# A nanobody against a Chryseobacterium DUF1508 protein

The surface covered by this nanobody consisted of several β-strands and their adjoining loops on a DUF1508 domain-containing protein from an unclassified Chryseobacterium. All structures and effects on binding described here came from computational prediction, and none from laboratory measurement.

Target sequence, possibly one domain of the protein: MNNNYNIVITETPSGYYNFILKNDKSSLLFSENYTSRSGCNNGAESLKINAKKISNYTSLKNQTKYFFIVKAANGQILAQSKKYESESKLRNEIEKIILIFENNISIINE

Starting nanobody: QVQLVESGGGLVQAGGSLRLSCAASGSDGTFFEEGWYRQAPGKQRELVAAITIYGRINYADSVKGRFTLSRDNAKNTVYLQMNSLKPEDTAVYYCNVQDVRYYWGQGTQVTVSS

Backbone model:
């Protein structure tokens, strides 16, 4: 169930730009900071395409927590996930996120 | 809903130290960015120190070497250790985190006297 998830571009309080896959209650994917809105928008468009393919997801572990990154075709990291307590929860979240992207989401500039 | 509780502000002599704390509740403890901003009267709010989920820590040039940002994951609390304080550090200090949106604390006053 896609509960109104979108890729939302915002200007940070320090004057950078980032994008977040989120709805009103949850945030799932986080970009790096960009120096321009246009660069950020290009990254968000790339995420829309690349997040549909499980092969672009790389699962990682930091100490006791699990997270993943989504990469572009050129290997650039587009977004990083939250940290999760187990590998099985991580896999379930990846599957959920792919379904979100398969249901056509919007890029919103705030 | 994320709620932020700031503490540790006050009046201190120049050259002294303070430690600010920001305890976050209403989240799983994962934020894209978290840190501290400050605003002196008549000035714009400015970054003091922030850390991103990618592990990058950014300090304002004016505080490098004197201020240290740290995090206690068990308490979901971020700290700002402020050493060698100067009168120009006088400001309201705001805790800030990014999740669904930017959340701000109500601010804690830091006053550095000569």
């Amino acid at each position: 169930m896609n509960n109104n998830y979108n890729i939302v571009i915002t200007e940070t309080p320090s004057g950078y730009y980032n994008f977040i896959l989120k709805n009103d209650k949850s945030s799932l994917l986080f970009s790096e900071n960009y120096t321009s809105r246009s660069g950020c928008n290009n990254g968000a468009e790339s995420l829309k395409i690349n997040a549909k393919k499980i092969s672009n997801y790389t699962s990682l572990k930091n100490q006791t927590k699990y997270f993943f990154i989504v990469k572009a075709a050129n290997g650039q990291i587009l977004a990083q996930s939250k940290k999760y307590e187990s590998e099985s929860k991580l896999r379930n979240e990846i599957e959920k996120i792919i379904l979100i992207f398969e249901n056509n989401i919007s890029i919103i500039n705030e | 809903q994320v709620q932020l509780v700031e503490s540790g502000g006050g009046l201190v002599q120049a050259g002294g130290s303070l430690r600010l704390s920001c305890a976050a509740s209403g989240s799983d403890g994962t934020f894209f960015e978290e840190g501290w901003y400050r605003q002196a009267p008549g000035k714009q709010r400015e970054l003091v120190a922030a850390i991103t989920i990618y592990g990058r820590i950014n300090y304002a040039d004016s505080v490098k070497g004197r201020f240290t940002l740290s995090r206690d994951n068990a308490k979901n609390t971020v700290y700002l250790q402020m050493n060698s304080l100067k009168p120009e550090d006088t400001a309201v200090y705001y805790c800030n985190v990014q999740d669904v949106r930017y959340y701000w604390g109500q601010g804690t006053q830091v006053t550095v006297s000569s």

Residues are numbered sequentially along each chain, without an antibody numbering scheme. Every edit was made in the binder, and each mutant was built from and compared with the running best, initially the starting design.

## Aromatic residues of the three CDRs

The first mutant carried Y54S in CDR2. The tyrosine had hydrogen-bonded to the backbone of target F30 and Q80 and lain against S31, E32 and Q80. With this edit, predicted binding fell sharply, and the binder could not be placed with confidence. Serine keeps a hydroxyl but probably lacked the reach and surface to fill the site.

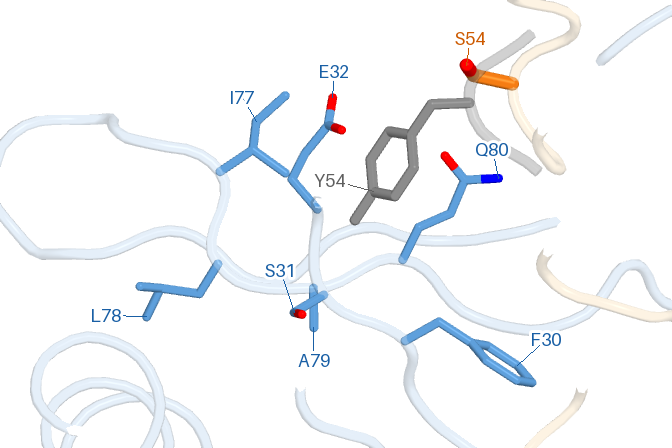
Y54S overlaid on the earlier pose near target F30, S31, E32 and Q80, with the old side chain gray, the new one orange and target residues blue. Only one of the repeated predictions is pictured each time, with dashes for its possible hydrogen bonds; the text counts only contacts that most of the models share.

Y102M replaced a CDR3 tyrosine that rested on target T12 and P13. Its predicted consequence was much poorer binding, with no reliable pose. Aromatic rings stack well on proline, and a flexible methionine may have been a poor substitute for that flat face.

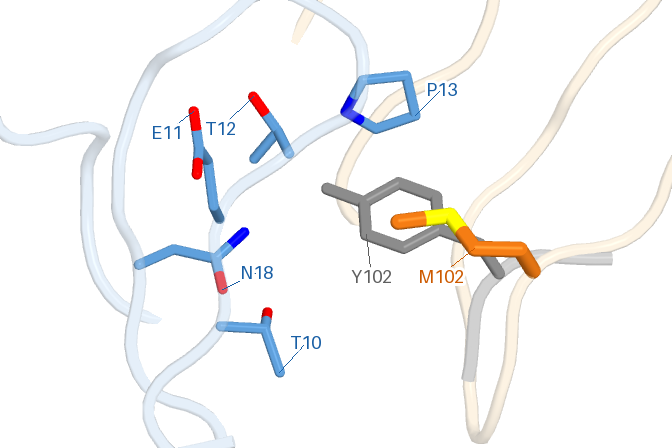
Y102M beside target T10, T12 and P13.

F32L altered the CDR1 residue that touched target N18, F30, S31 and N33. This variant was predicted to perform far worse than the running best, and its placement was also uncertain. No contacts could be interpreted, but hydrophobicity alone seemed insufficient here.

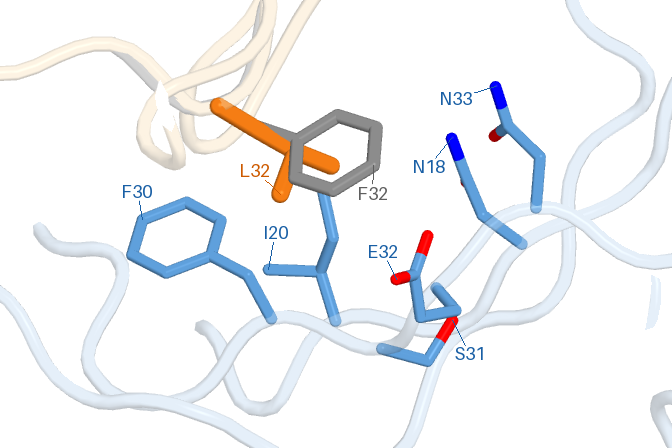
F32L overlaid on the earlier pose near target N18, F30, S31 and N33.

## CDR1 and the strands beneath it

D28N removed the charge from a binder aspartate that formed a salt bridge with target K82. The mutant was about equal to the running best in modelled binding and was not retained. Asparagine still touched K82, suggesting that the ion pair contributed little, as is common for exposed charges.

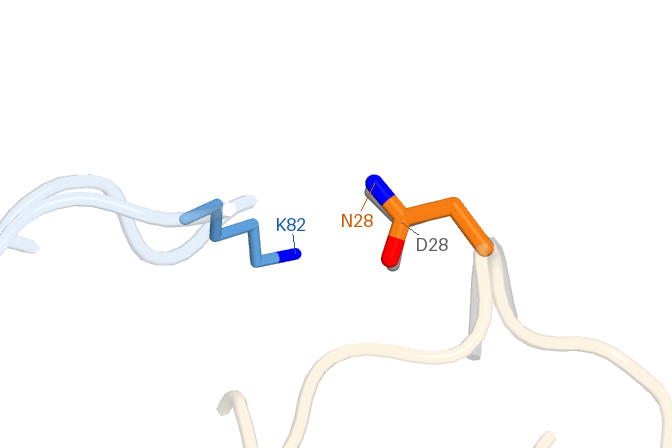
D28N beside target K82.

F32Q placed an amide where phenylalanine had met target N18, F30, S31 and N33. Predicted binding went up, and this mutant became the running best. Glutamine lay against N18, I20 and F30 and hydrogen-bonded to the S31 backbone. Elsewhere, binder T30 reached target F30, binder E33 bonded to target N33, and the binder's I53 backbone bonded to target Q80, although binder Y102 lost touch with target T12. The partly polar site probably suited a side chain that could both pack and hydrogen-bond, which leucine could not.

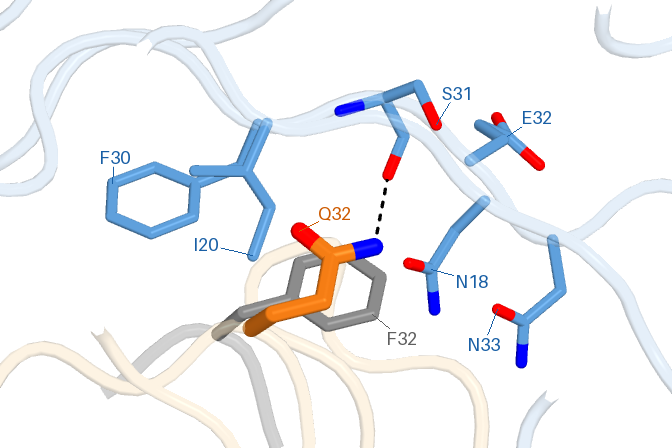
F32Q among target N18, I20, F30 and S31.

## CDR2 around target F30 and Q80

I53L changed a binder residue that touched target F30 and bonded to Q80 through its backbone. The computed effect was poorer binding. Leucine contacted both residues but lacked the hydrogen bond, and binder Y37 drew away from target S14. The β-branched isoleucine may have held the loop in a more suitable shape.

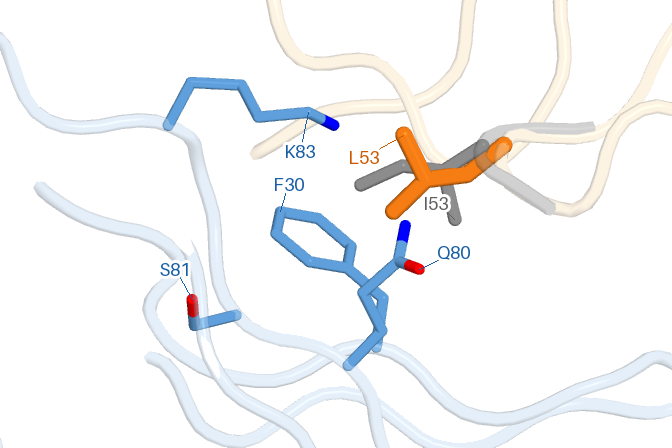
I53L beside target F30 and Q80.

Y54H put a smaller ring in place of the tyrosine that bridged the backbone of target F30 and Q80. Against the target, it was predicted to do worse than the running best. Histidine bonded to the backbone of F30, S31 and E32 but only touched Q80. Binder I53 lost its bond to Q80, and binder R56 its salt bridge with target E32. The shorter ring apparently served just one side of the site.

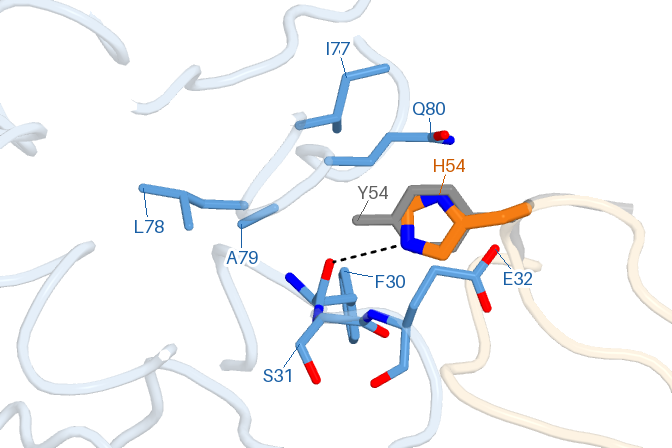
Y54H among target F30, S31, E32 and Q80.

Y54L exchanged the same bridging tyrosine for an aliphatic residue. The variant was a far weaker binder in the prediction. Leucine touched target E32, I77 and Q80 without hydrogen bonding, and binder I53 again lost its bond to Q80. Modest packing gains elsewhere did not appear to compensate.

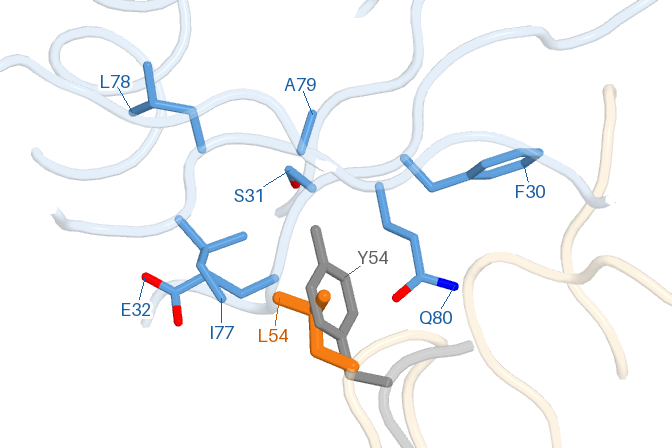
Y54L near target E32, I77 and Q80.

G55D added a side chain at a CDR2 position that had no persistent contact with the target. Modelled binding rose, and the edit was carried forward with F32Q. The aspartate made no lasting contact either. Binder Y37 gained a hydrogen bond to the backbone of target S14 and binder R56 settled against target E32, while the I53 bond to Q80 disappeared. Replacing glycine may have restrained the loop, but the contacts did not establish a cause.

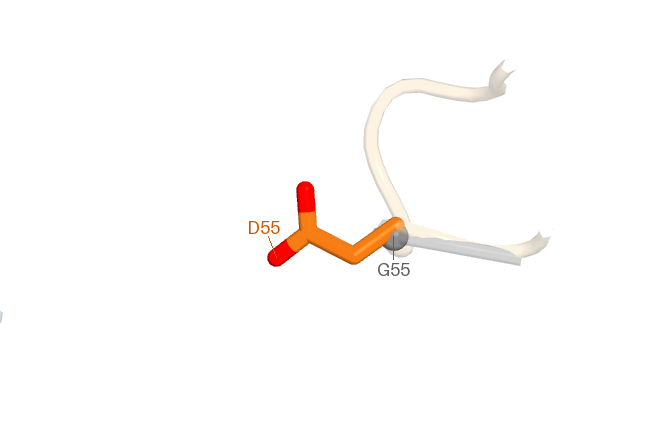
G55D, with no target residue near enough to be drawn.

## CDR1 and CDR3 at the target's strands and loops

E33Y replaced the binder glutamate that hydrogen-bonded to target N33. The predicted result was weaker binding. Tyrosine found no steady partner, although binder I53 regained its bond to target Q80. Loss of the polar contact with N33 was the likeliest cause.

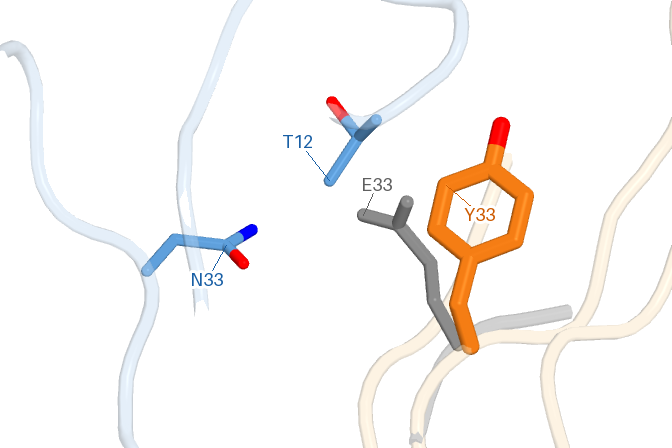
E33Y near target T12 and N33.

Q32P altered the binder glutamine that lay on target N18, I20 and F30 and bonded to the S31 backbone. The variant performed far below the running best in the model. Proline kept only the I20 and F30 contacts. Binder E33 gained a bond to target S14, but the salt bridge from binder D28 to target K82 was lost. Proline cannot donate a hydrogen bond and may also have distorted CDR1.

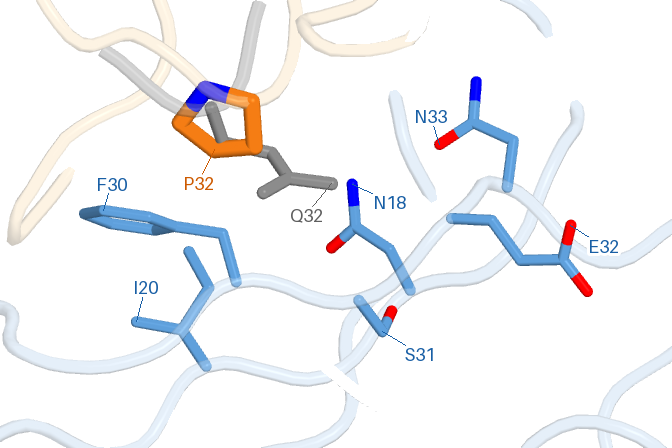
Q32P among target N18, I20, F30 and S31.

V100N changed a CDR3 valine that sat against target K25 and S26 and bonded to K22 through its backbone. This mutant was predicted to be a weaker binder than the running best. The backbone bond survived, but the packing disappeared, as did the bond between binder D99 and target S27. Valine, which favors extended backbones, probably helped seat this stretch of CDR3.

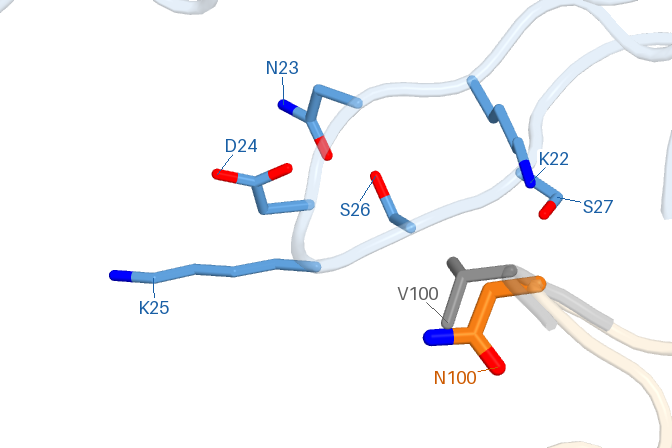
V100N beside target K22, K25, S26 and S27.

## The site between target E32 and Q80

Y54M put a long, flexible chain where tyrosine had bonded to the backbone of target F30 and Q80. Computed binding dropped steeply. Methionine touched S31, E32, I77 and A79 but formed neither bond. As with leucine, nonpolar bulk seemed unable to replace the polar anchoring.

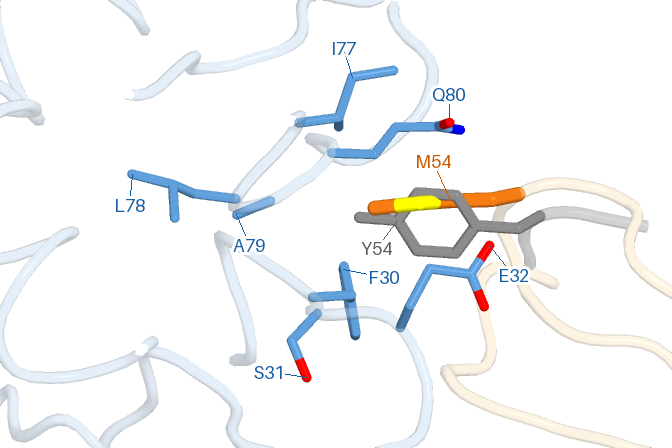
Y54M among target S31, E32, I77 and A79.

Y54N offered a short amide in place of that same anchoring tyrosine. The predicted consequence was a large loss of binding. Asparagine only grazed target E32 and Q80, and binder R56 lost both its packing and its salt bridge with E32. Hydrogen-bonding capacity was apparently of little use without sufficient reach.

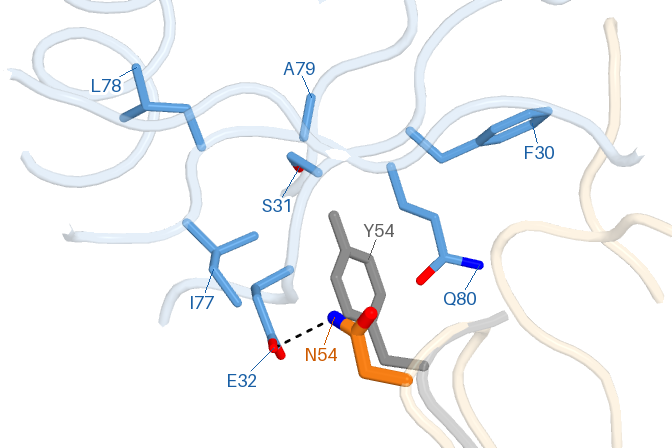
Y54N near target E32 and Q80.

## The patches around target P13 and Q80

Y102F removed the hydroxyl from the CDR3 tyrosine, which in the running best touched only target P13. The variant was predicted to outperform the running best and replaced it, keeping F32Q and G55D. Phenylalanine covered T10, T12 and P13. The hydroxyl had shown no hydrogen bond to the target, and its removal may have let the ring settle across the threonines.

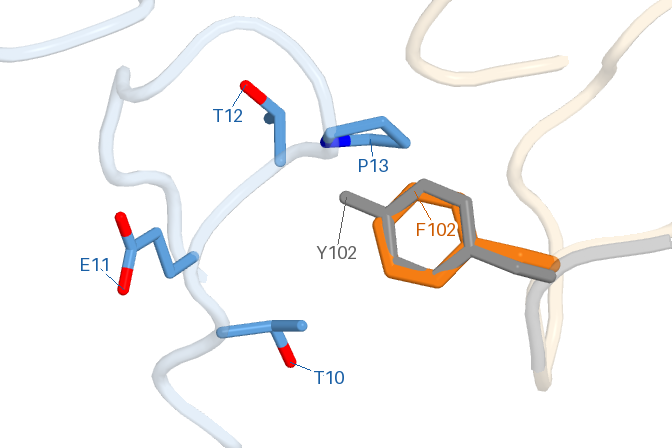
Y102F against target T10, T12 and P13.

F102T substituted a small residue for the ring spanning target T10, T12 and P13. The mutant was a much weaker binder in the model. Threonine reached only P13, and surrounding contacts shifted: binder Q98 moved onto target T12, while binder Q32 left target I20 and binder L47 left target S14. The side chain was probably too small to cover the patch.

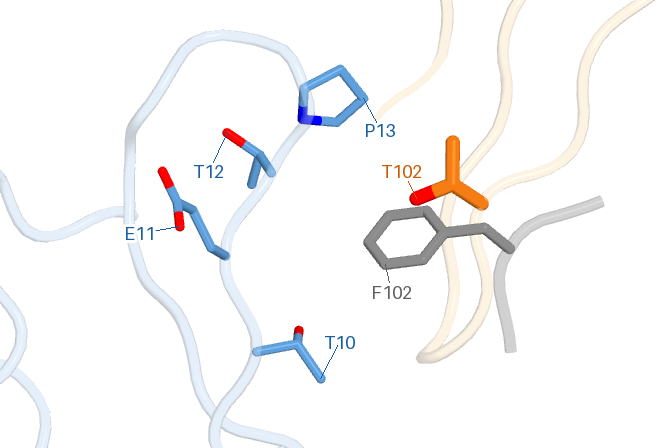
F102T beside target T10, T12 and P13.

F102K put a long, charged side chain on the same threonine and proline patch. Predicted binding went down. Lysine touched target P13 and hydrogen-bonded to T10 but did not cover T12, and binder Q32 took over the bond to target N18 from binder Q98. The T10 bond may explain why lysine lost less than threonine, though it did not make up for the ring.

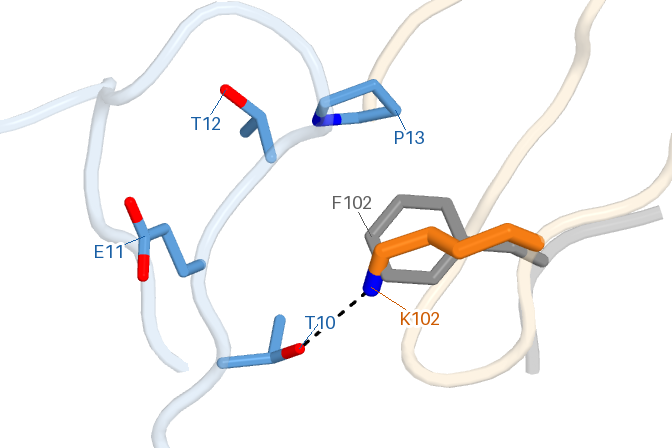
F102K beside target T10, T12 and P13.

Y54T shortened the CDR2 tyrosine, which bonded to the backbone of target F30 and Q80 and lay against F30, S31, E32 and Q80. The computed effect was poorer binding. Threonine merely brushed Q80, and the salt bridge between binder R56 and target E32 was lost. Insufficient reach was again the likely reason, although the contacts did not explain why the loss was milder than with serine or asparagine.

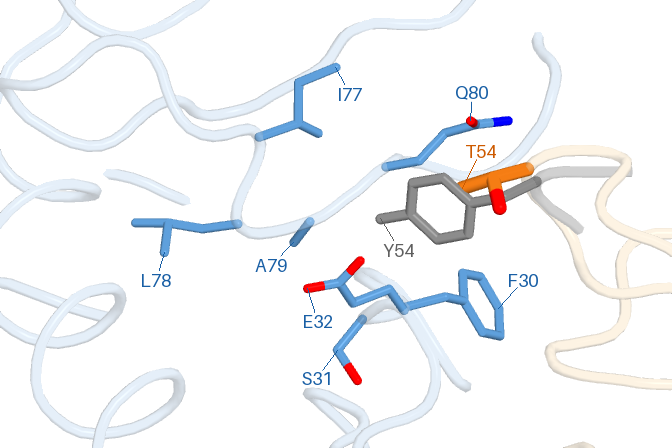
Y54T near target F30, E32 and Q80.

## The interface as a whole

The best design overall carried F32Q+G55D+Y102F. It was predicted to bind far better than the starting nanobody, with a confidently modelled interface.

Final sequence: QVQLVESGGGLVQAGGSLRLSCAASGSDGTFQEEGWYRQAPGKQRELVAAITIYDRINYADSVKGRFTLSRDNAKNTVYLQMNSLKPEDTAVYYCNVQDVRFYWGQGTQVTVSS

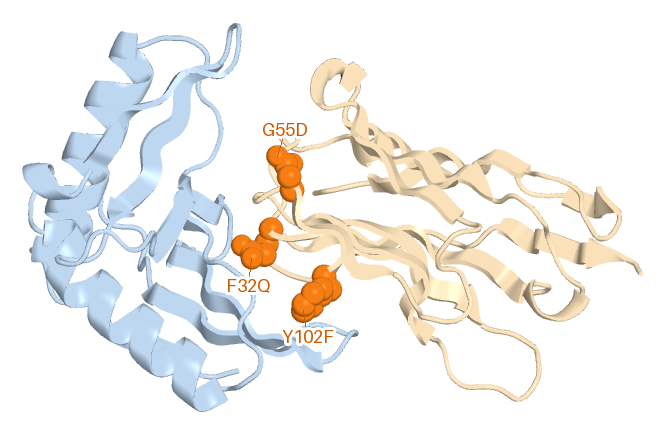
The final complex, with the target pale blue, the binder pale orange and the side chains that differ from the start shown as orange spheres.

The predictions favored three main anchors. At binder position 54, tyrosine spanned the backbone of target F30 and Q80, and no shorter or nonpolar replacement matched it. At position 102, an aromatic ring, preferably phenylalanine, covered target T10, T12 and P13. At position 32, glutamine combined packing on target N18, I20 and F30 with a bond to the S31 backbone.

Around these anchors, the models preferred the binder's β-branched I53 and V100, glutamate at 33 facing target N33, and aspartate over glycine at 55, apparently through an indirect effect. The charge at binder position 28 seemed dispensable. Beyond replacing Y54, the predictions argued against methionine, threonine or lysine at 102, leucine or proline at 32, leucine at 53, tyrosine at 33 and asparagine at 100.